The target was the antitoxin PezA.

Target sequence: MTQGERVREVRKALGLTLEKFGDKIGMKKNSVSQIENGKNNVTDANIKAICREFNVDYIWLTTGDGEMFVDSDDDFIEKIDRIMAGESDIRKNAIKALVNASTEDIEALERLIDLYLQAKNEKD

Starting nanobody, numbered sequentially rather than by an antibody scheme: QLQLVESGGGLVQAGGSLRLSCTASGSTYRMGWFRQGPGKEREFVAYIVVSSDKTFYADSVKGRFTISRDNAKNTLYLQMNSLKSEDTAVYYCAAQRRPRTGLLVWGKGTRVTVSS

All structures and effects described here were computed rather than measured, each effect resting on how a structure prediction model rated the interface.

The first candidate carried Y29K, and predicted affinity fell sharply from that of the starting design, which served as the baseline. Binder Y29 had rested against target D74 and formed a hydrogen bond to it. With lysine, the model could not place the nanobody with confidence. Although a positive charge might seem a natural partner for aspartate, the flexible chain was probably a poor substitute for the flat ring.

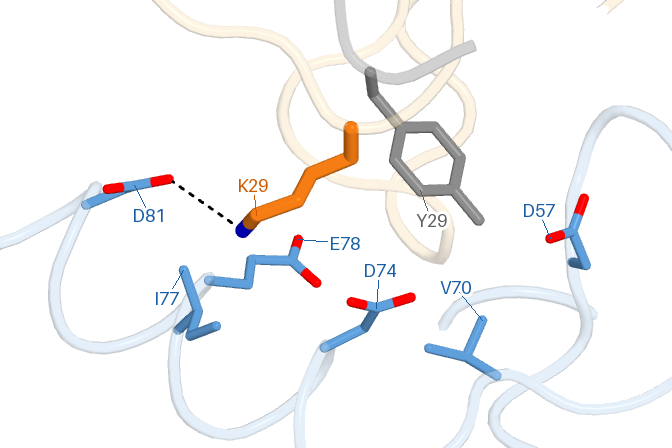
Y29K is shown with the old side chain in gray, the new one in orange, and target residues, including D74, I77 and E78, in blue. Dashes in these pictures mark polar contacts in a single prediction; only those that persist from model to model count as bonds in the text.

The edit K54Y was predicted to diminish binding. Binder K54 had formed a salt bridge with target E67, a pairing that neutral tyrosine cannot reproduce. Loss of that attraction was a plausible cause, though the modelled complex was too uncertain to show what the tyrosine did.

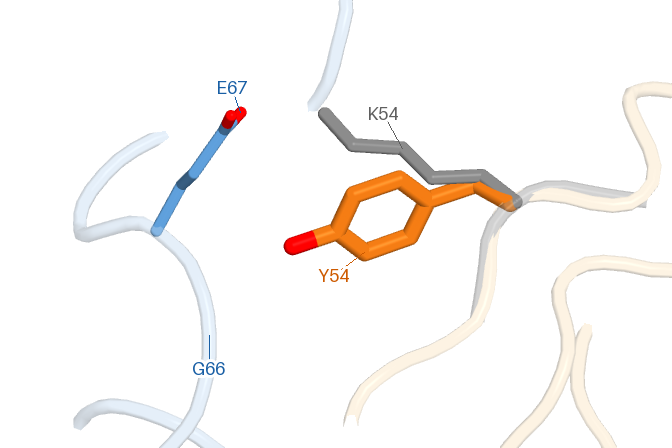
K54Y is laid onto the earlier design's pose, beside target G66 and E67.

With R30K+R98Y, predicted affinity fell steeply. Binder R30 had paired with target D57 while lying against I59, and binder R98 had paired with target D81. No reliable binding geometry emerged for the candidate. Disturbing these salt bridges may have been responsible, but the loss could not be assigned to either edit alone.

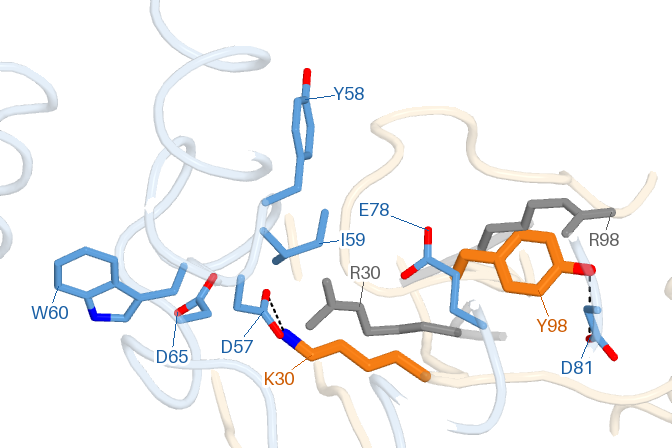
R30K+R98Y appears with target residues including D57, I59, E78 and D81.

Predicted affinity fell with L104Q. Binder L104 had lain against the ring of target Y58, whereas the glutamine variant had no dependable placement. A polar amide is costly to remove from water, and it presumably suited this aromatic surface less well than leucine's hydrocarbon branches.

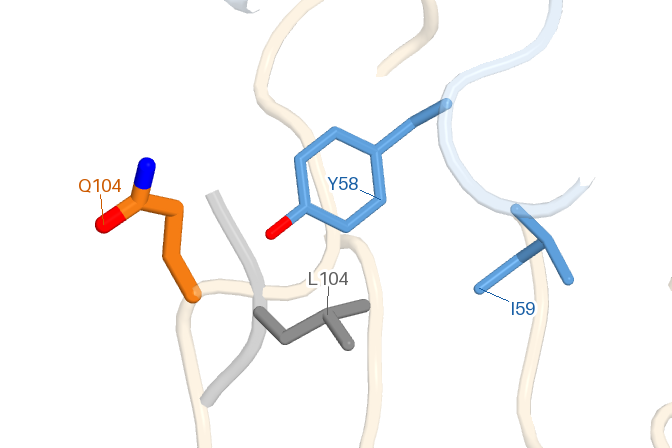
L104Q is superimposed on the earlier design's pose, next to target Y58 and I59.

The next candidate, F56Y, left predicted binding about the same and was not kept. Binder F56 had contacted G66 and E67 of the target, and tyrosine retained only G66. The added hydroxyl found no evident partner, and the lost contact seemed to matter little.

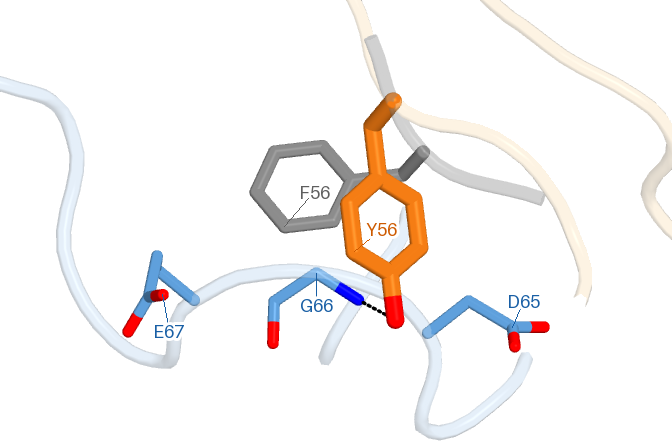
F56Y is shown near target D65, G66 and E67.

S51R was predicted to boost binding. The short serine of the binder had only grazed target D74, but arginine reached along the same helix to lie against I77 and form a salt bridge with D81. Its length and charge probably suited this pairing of a hydrophobic residue with an acid. Elsewhere, binder R100 lost contact with target E78 but also escaped the nearby positive charge of R82. This candidate became the baseline.

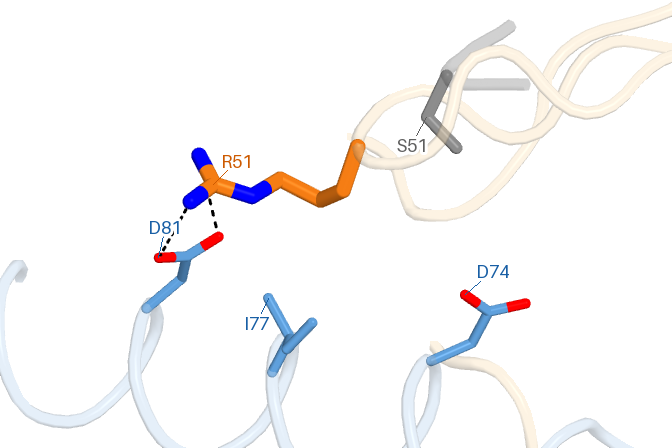
S51R is drawn with target D74, I77 and D81.

Y29K was then tried on the new baseline, and predicted affinity fell heavily. Binder Y29 had still been resting on target D74, and the lysine variant again could not be positioned reliably. The same result in both backgrounds suggested that an opposite charge could not replace the ring's packing.

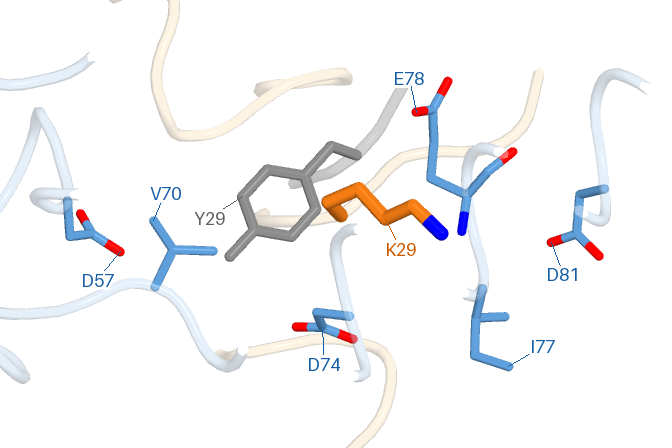
Y29K is seen among target D57, V70, D74, I77, E78 and D81.

The candidate bearing R30I was predicted to diminish binding greatly. Binder R30 had combined a salt bridge to target D57 with packing against I59. Isoleucine could in principle offer nonpolar contact but no charge, so the missing salt bridge was the likelier cause, although the variant's placement was too doubtful to confirm it.

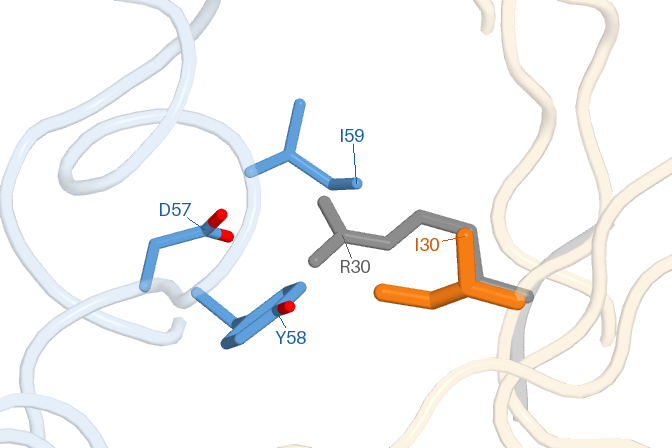
R30I is overlaid on the earlier design's pose, with target D57, Y58 and I59.

G102V brought a large fall in predicted affinity. Binder G102 had scarcely reached target K48 and Y58, while valine pressed against both and against C51. Binder K54 and F56 gained contacts with target E67, and binder L104 lost its contact with target I59. These mostly added contacts did not explain so large a loss. The binder loop may have needed glycine's small size or backbone freedom, both of which a branched valine removes.

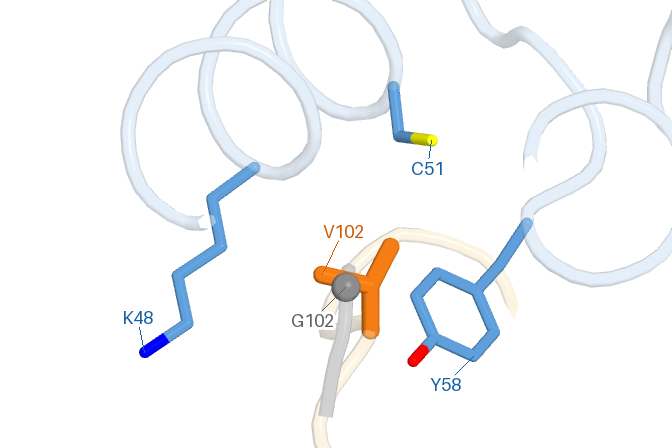
G102V is shown with target K48, C51 and Y58.

Predicted affinity held steady with Y29F, and the baseline was retained. Phenylalanine sat against target D74 as tyrosine had, and binder R100 gained a hydrogen bond between its backbone and that of target R52. Taken with the lysine results, this implied that the aromatic ring mattered at binder position 29 and the hydroxyl was dispensable.

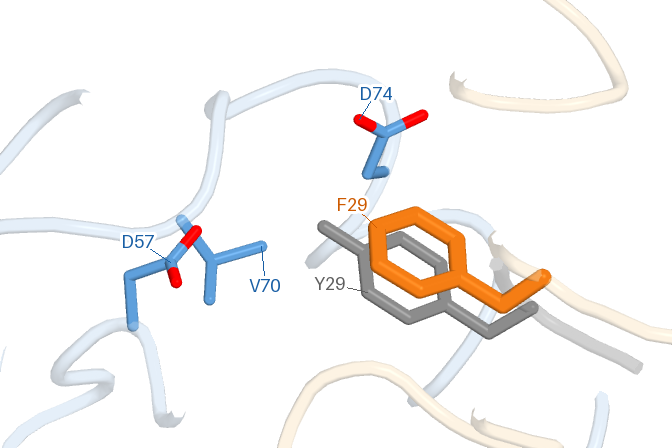
Y29F appears beside target D57, V70 and D74.

With D53G, predicted affinity rose. Neither aspartate nor glycine at this binder position made a persistent contact with the target, so direct interactions offered no explanation. Removing a negative charge may have eased the approach to an acidic surface, or glycine may have relaxed the loop near binder R51. The edit joined S51R in the baseline.

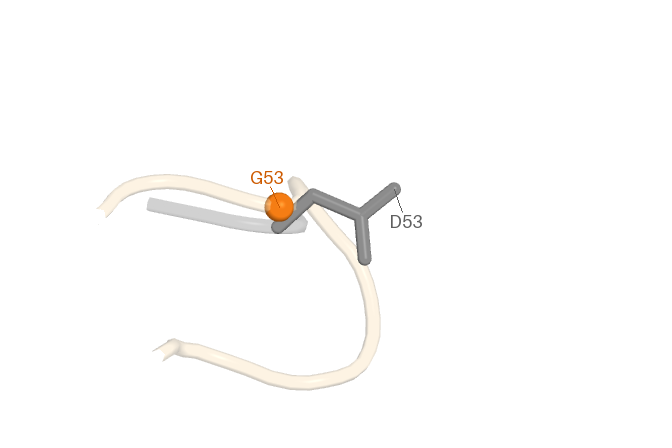
D53G is shown with no target residue close enough to be drawn.

R30K, this time alone, made no appreciable difference to predicted binding and was not carried forward. Lysine preserved the salt bridge to target D57 but gave up the contact with I59. Meanwhile, binder Y47 met target G66, and binder K54 paired with target E67. The contrast with isoleucine suggested that positive charge was the main requirement at position 30.

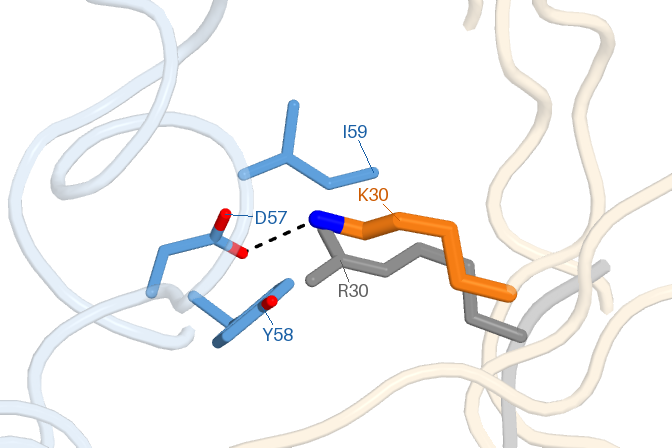
R30K is drawn alongside target D57, Y58 and I59.

On its own, R98Y was predicted to diminish binding. In this baseline, binder R98 lay against target E78 and formed a salt bridge with it, despite the like charge of R82 nearby. Tyrosine contacted E78, D81 and R82 and formed a hydrogen bond to D81. Other contacts appeared, including a backbone hydrogen bond from binder P99 to target Y58, but binder F44 and R100 lost their packing against target I59 and D75, respectively. The gains apparently did not offset these losses and that of the ion pair.

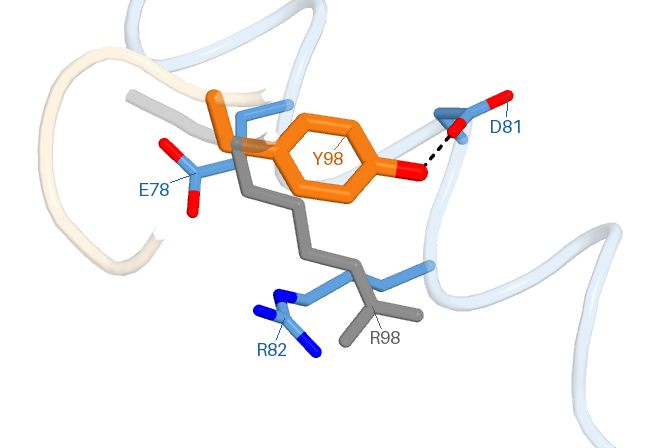
R98Y is shown with target E78, D81 and R82.

Predicted affinity rose for F56N+T101D. Binder F56 had rested on the target loop at D65 and G66, which asparagine only brushed. At binder position 101, threonine had marginal contact with target Y58, and aspartate was similarly peripheral to C51 and Y58. Binder R100 also ceased to pack against target D75. The contacts did not account for the gain, and neither edit could be credited separately. Both entered the baseline.

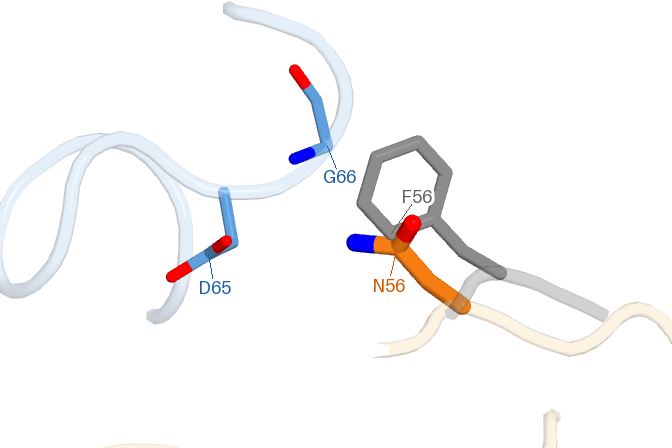
F56N is pictured near target D65 and G66.

The pair N56H+R98W left predicted affinity essentially unchanged, so the baseline stood. Histidine restored packing against target D65 and G66 and formed a hydrogen bond to the G66 backbone. Tryptophan lay against target E78, as binder R98 did in this baseline, where it no longer formed a salt bridge. Both edits may have been neutral, or their effects may have cancelled.

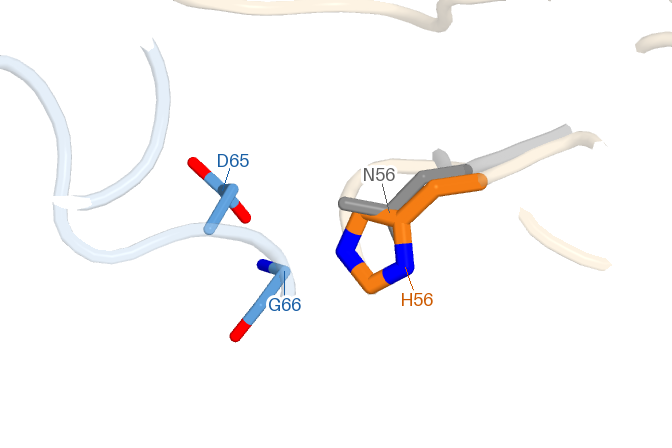
N56H appears with target D65 and G66.

L104V was predicted to diminish binding. Binder L104 had spanned target Y58 and I59, whereas the shorter valine reached only Y58. Together with the glutamine result, this suggested that the position needed both nonpolar character and sufficient length.

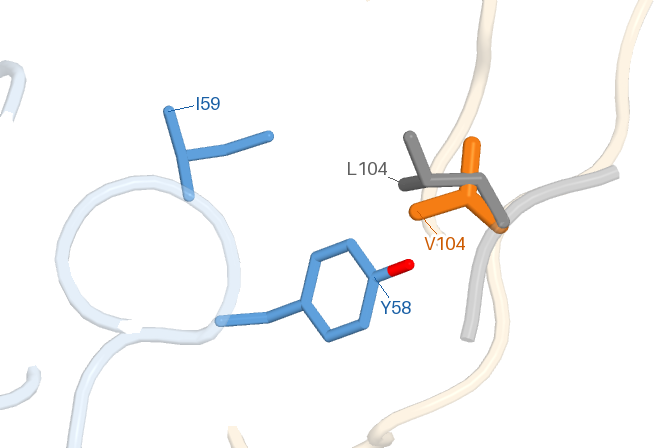
L104V is shown beside target Y58 and I59.

The best design overall was S51R+D53G+F56N+T101D. Its predicted binding was far better than that of the starting design, and its interface was modelled with moderate confidence.

Final sequence: QLQLVESGGGLVQAGGSLRLSCTASGSTYRMGWFRQGPGKEREFVAYIVVRSGKTNYADSVKGRFTISRDNAKNTLYLQMNSLKSEDTAVYYCAAQRRPRDGLLVWGKGTRVTVSS

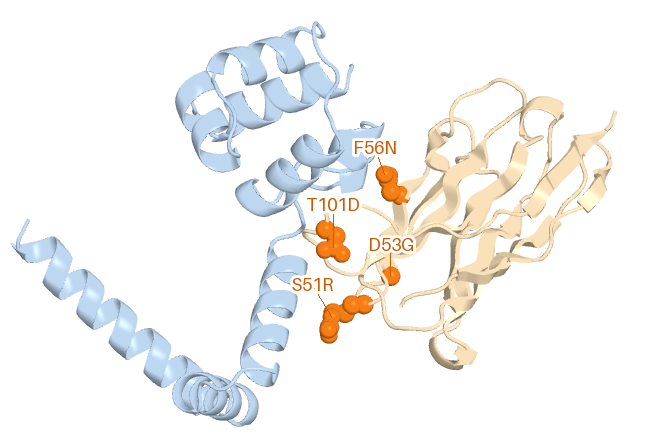
The whole final complex is shown with the target in pale blue, the binder in pale orange, and side chains that differ from the start as orange spheres.

The predictions favored a binder that met the acidic residues of PezA with well-placed positive charges and covered its Y58 and I59 patch with nonpolar side chains. On the binder, this meant arginine or lysine at position 30 for target D57, arginine at 51 for target I77 and D81, an aromatic ring at 29 against target D74, and leucine at 104. In the final model, binder F34, F44 and Y47 also gathered around target I59, while binder R100 bonded with target R52, N55 and D75, although none of these positions was varied. Binder R98 lay against target E78, where tyrosine did worse and tryptophan was tolerated as part of a pair.

The predictions also favored glycine at binder positions 53 and 102, and N56 together with D101, for reasons the contacts left open. They disfavored lysine in place of the ring at 29, isoleucine at 30, tyrosine at 54, a polar or shorter side chain at 104, and valine at 102, even though that valine touched more of the target.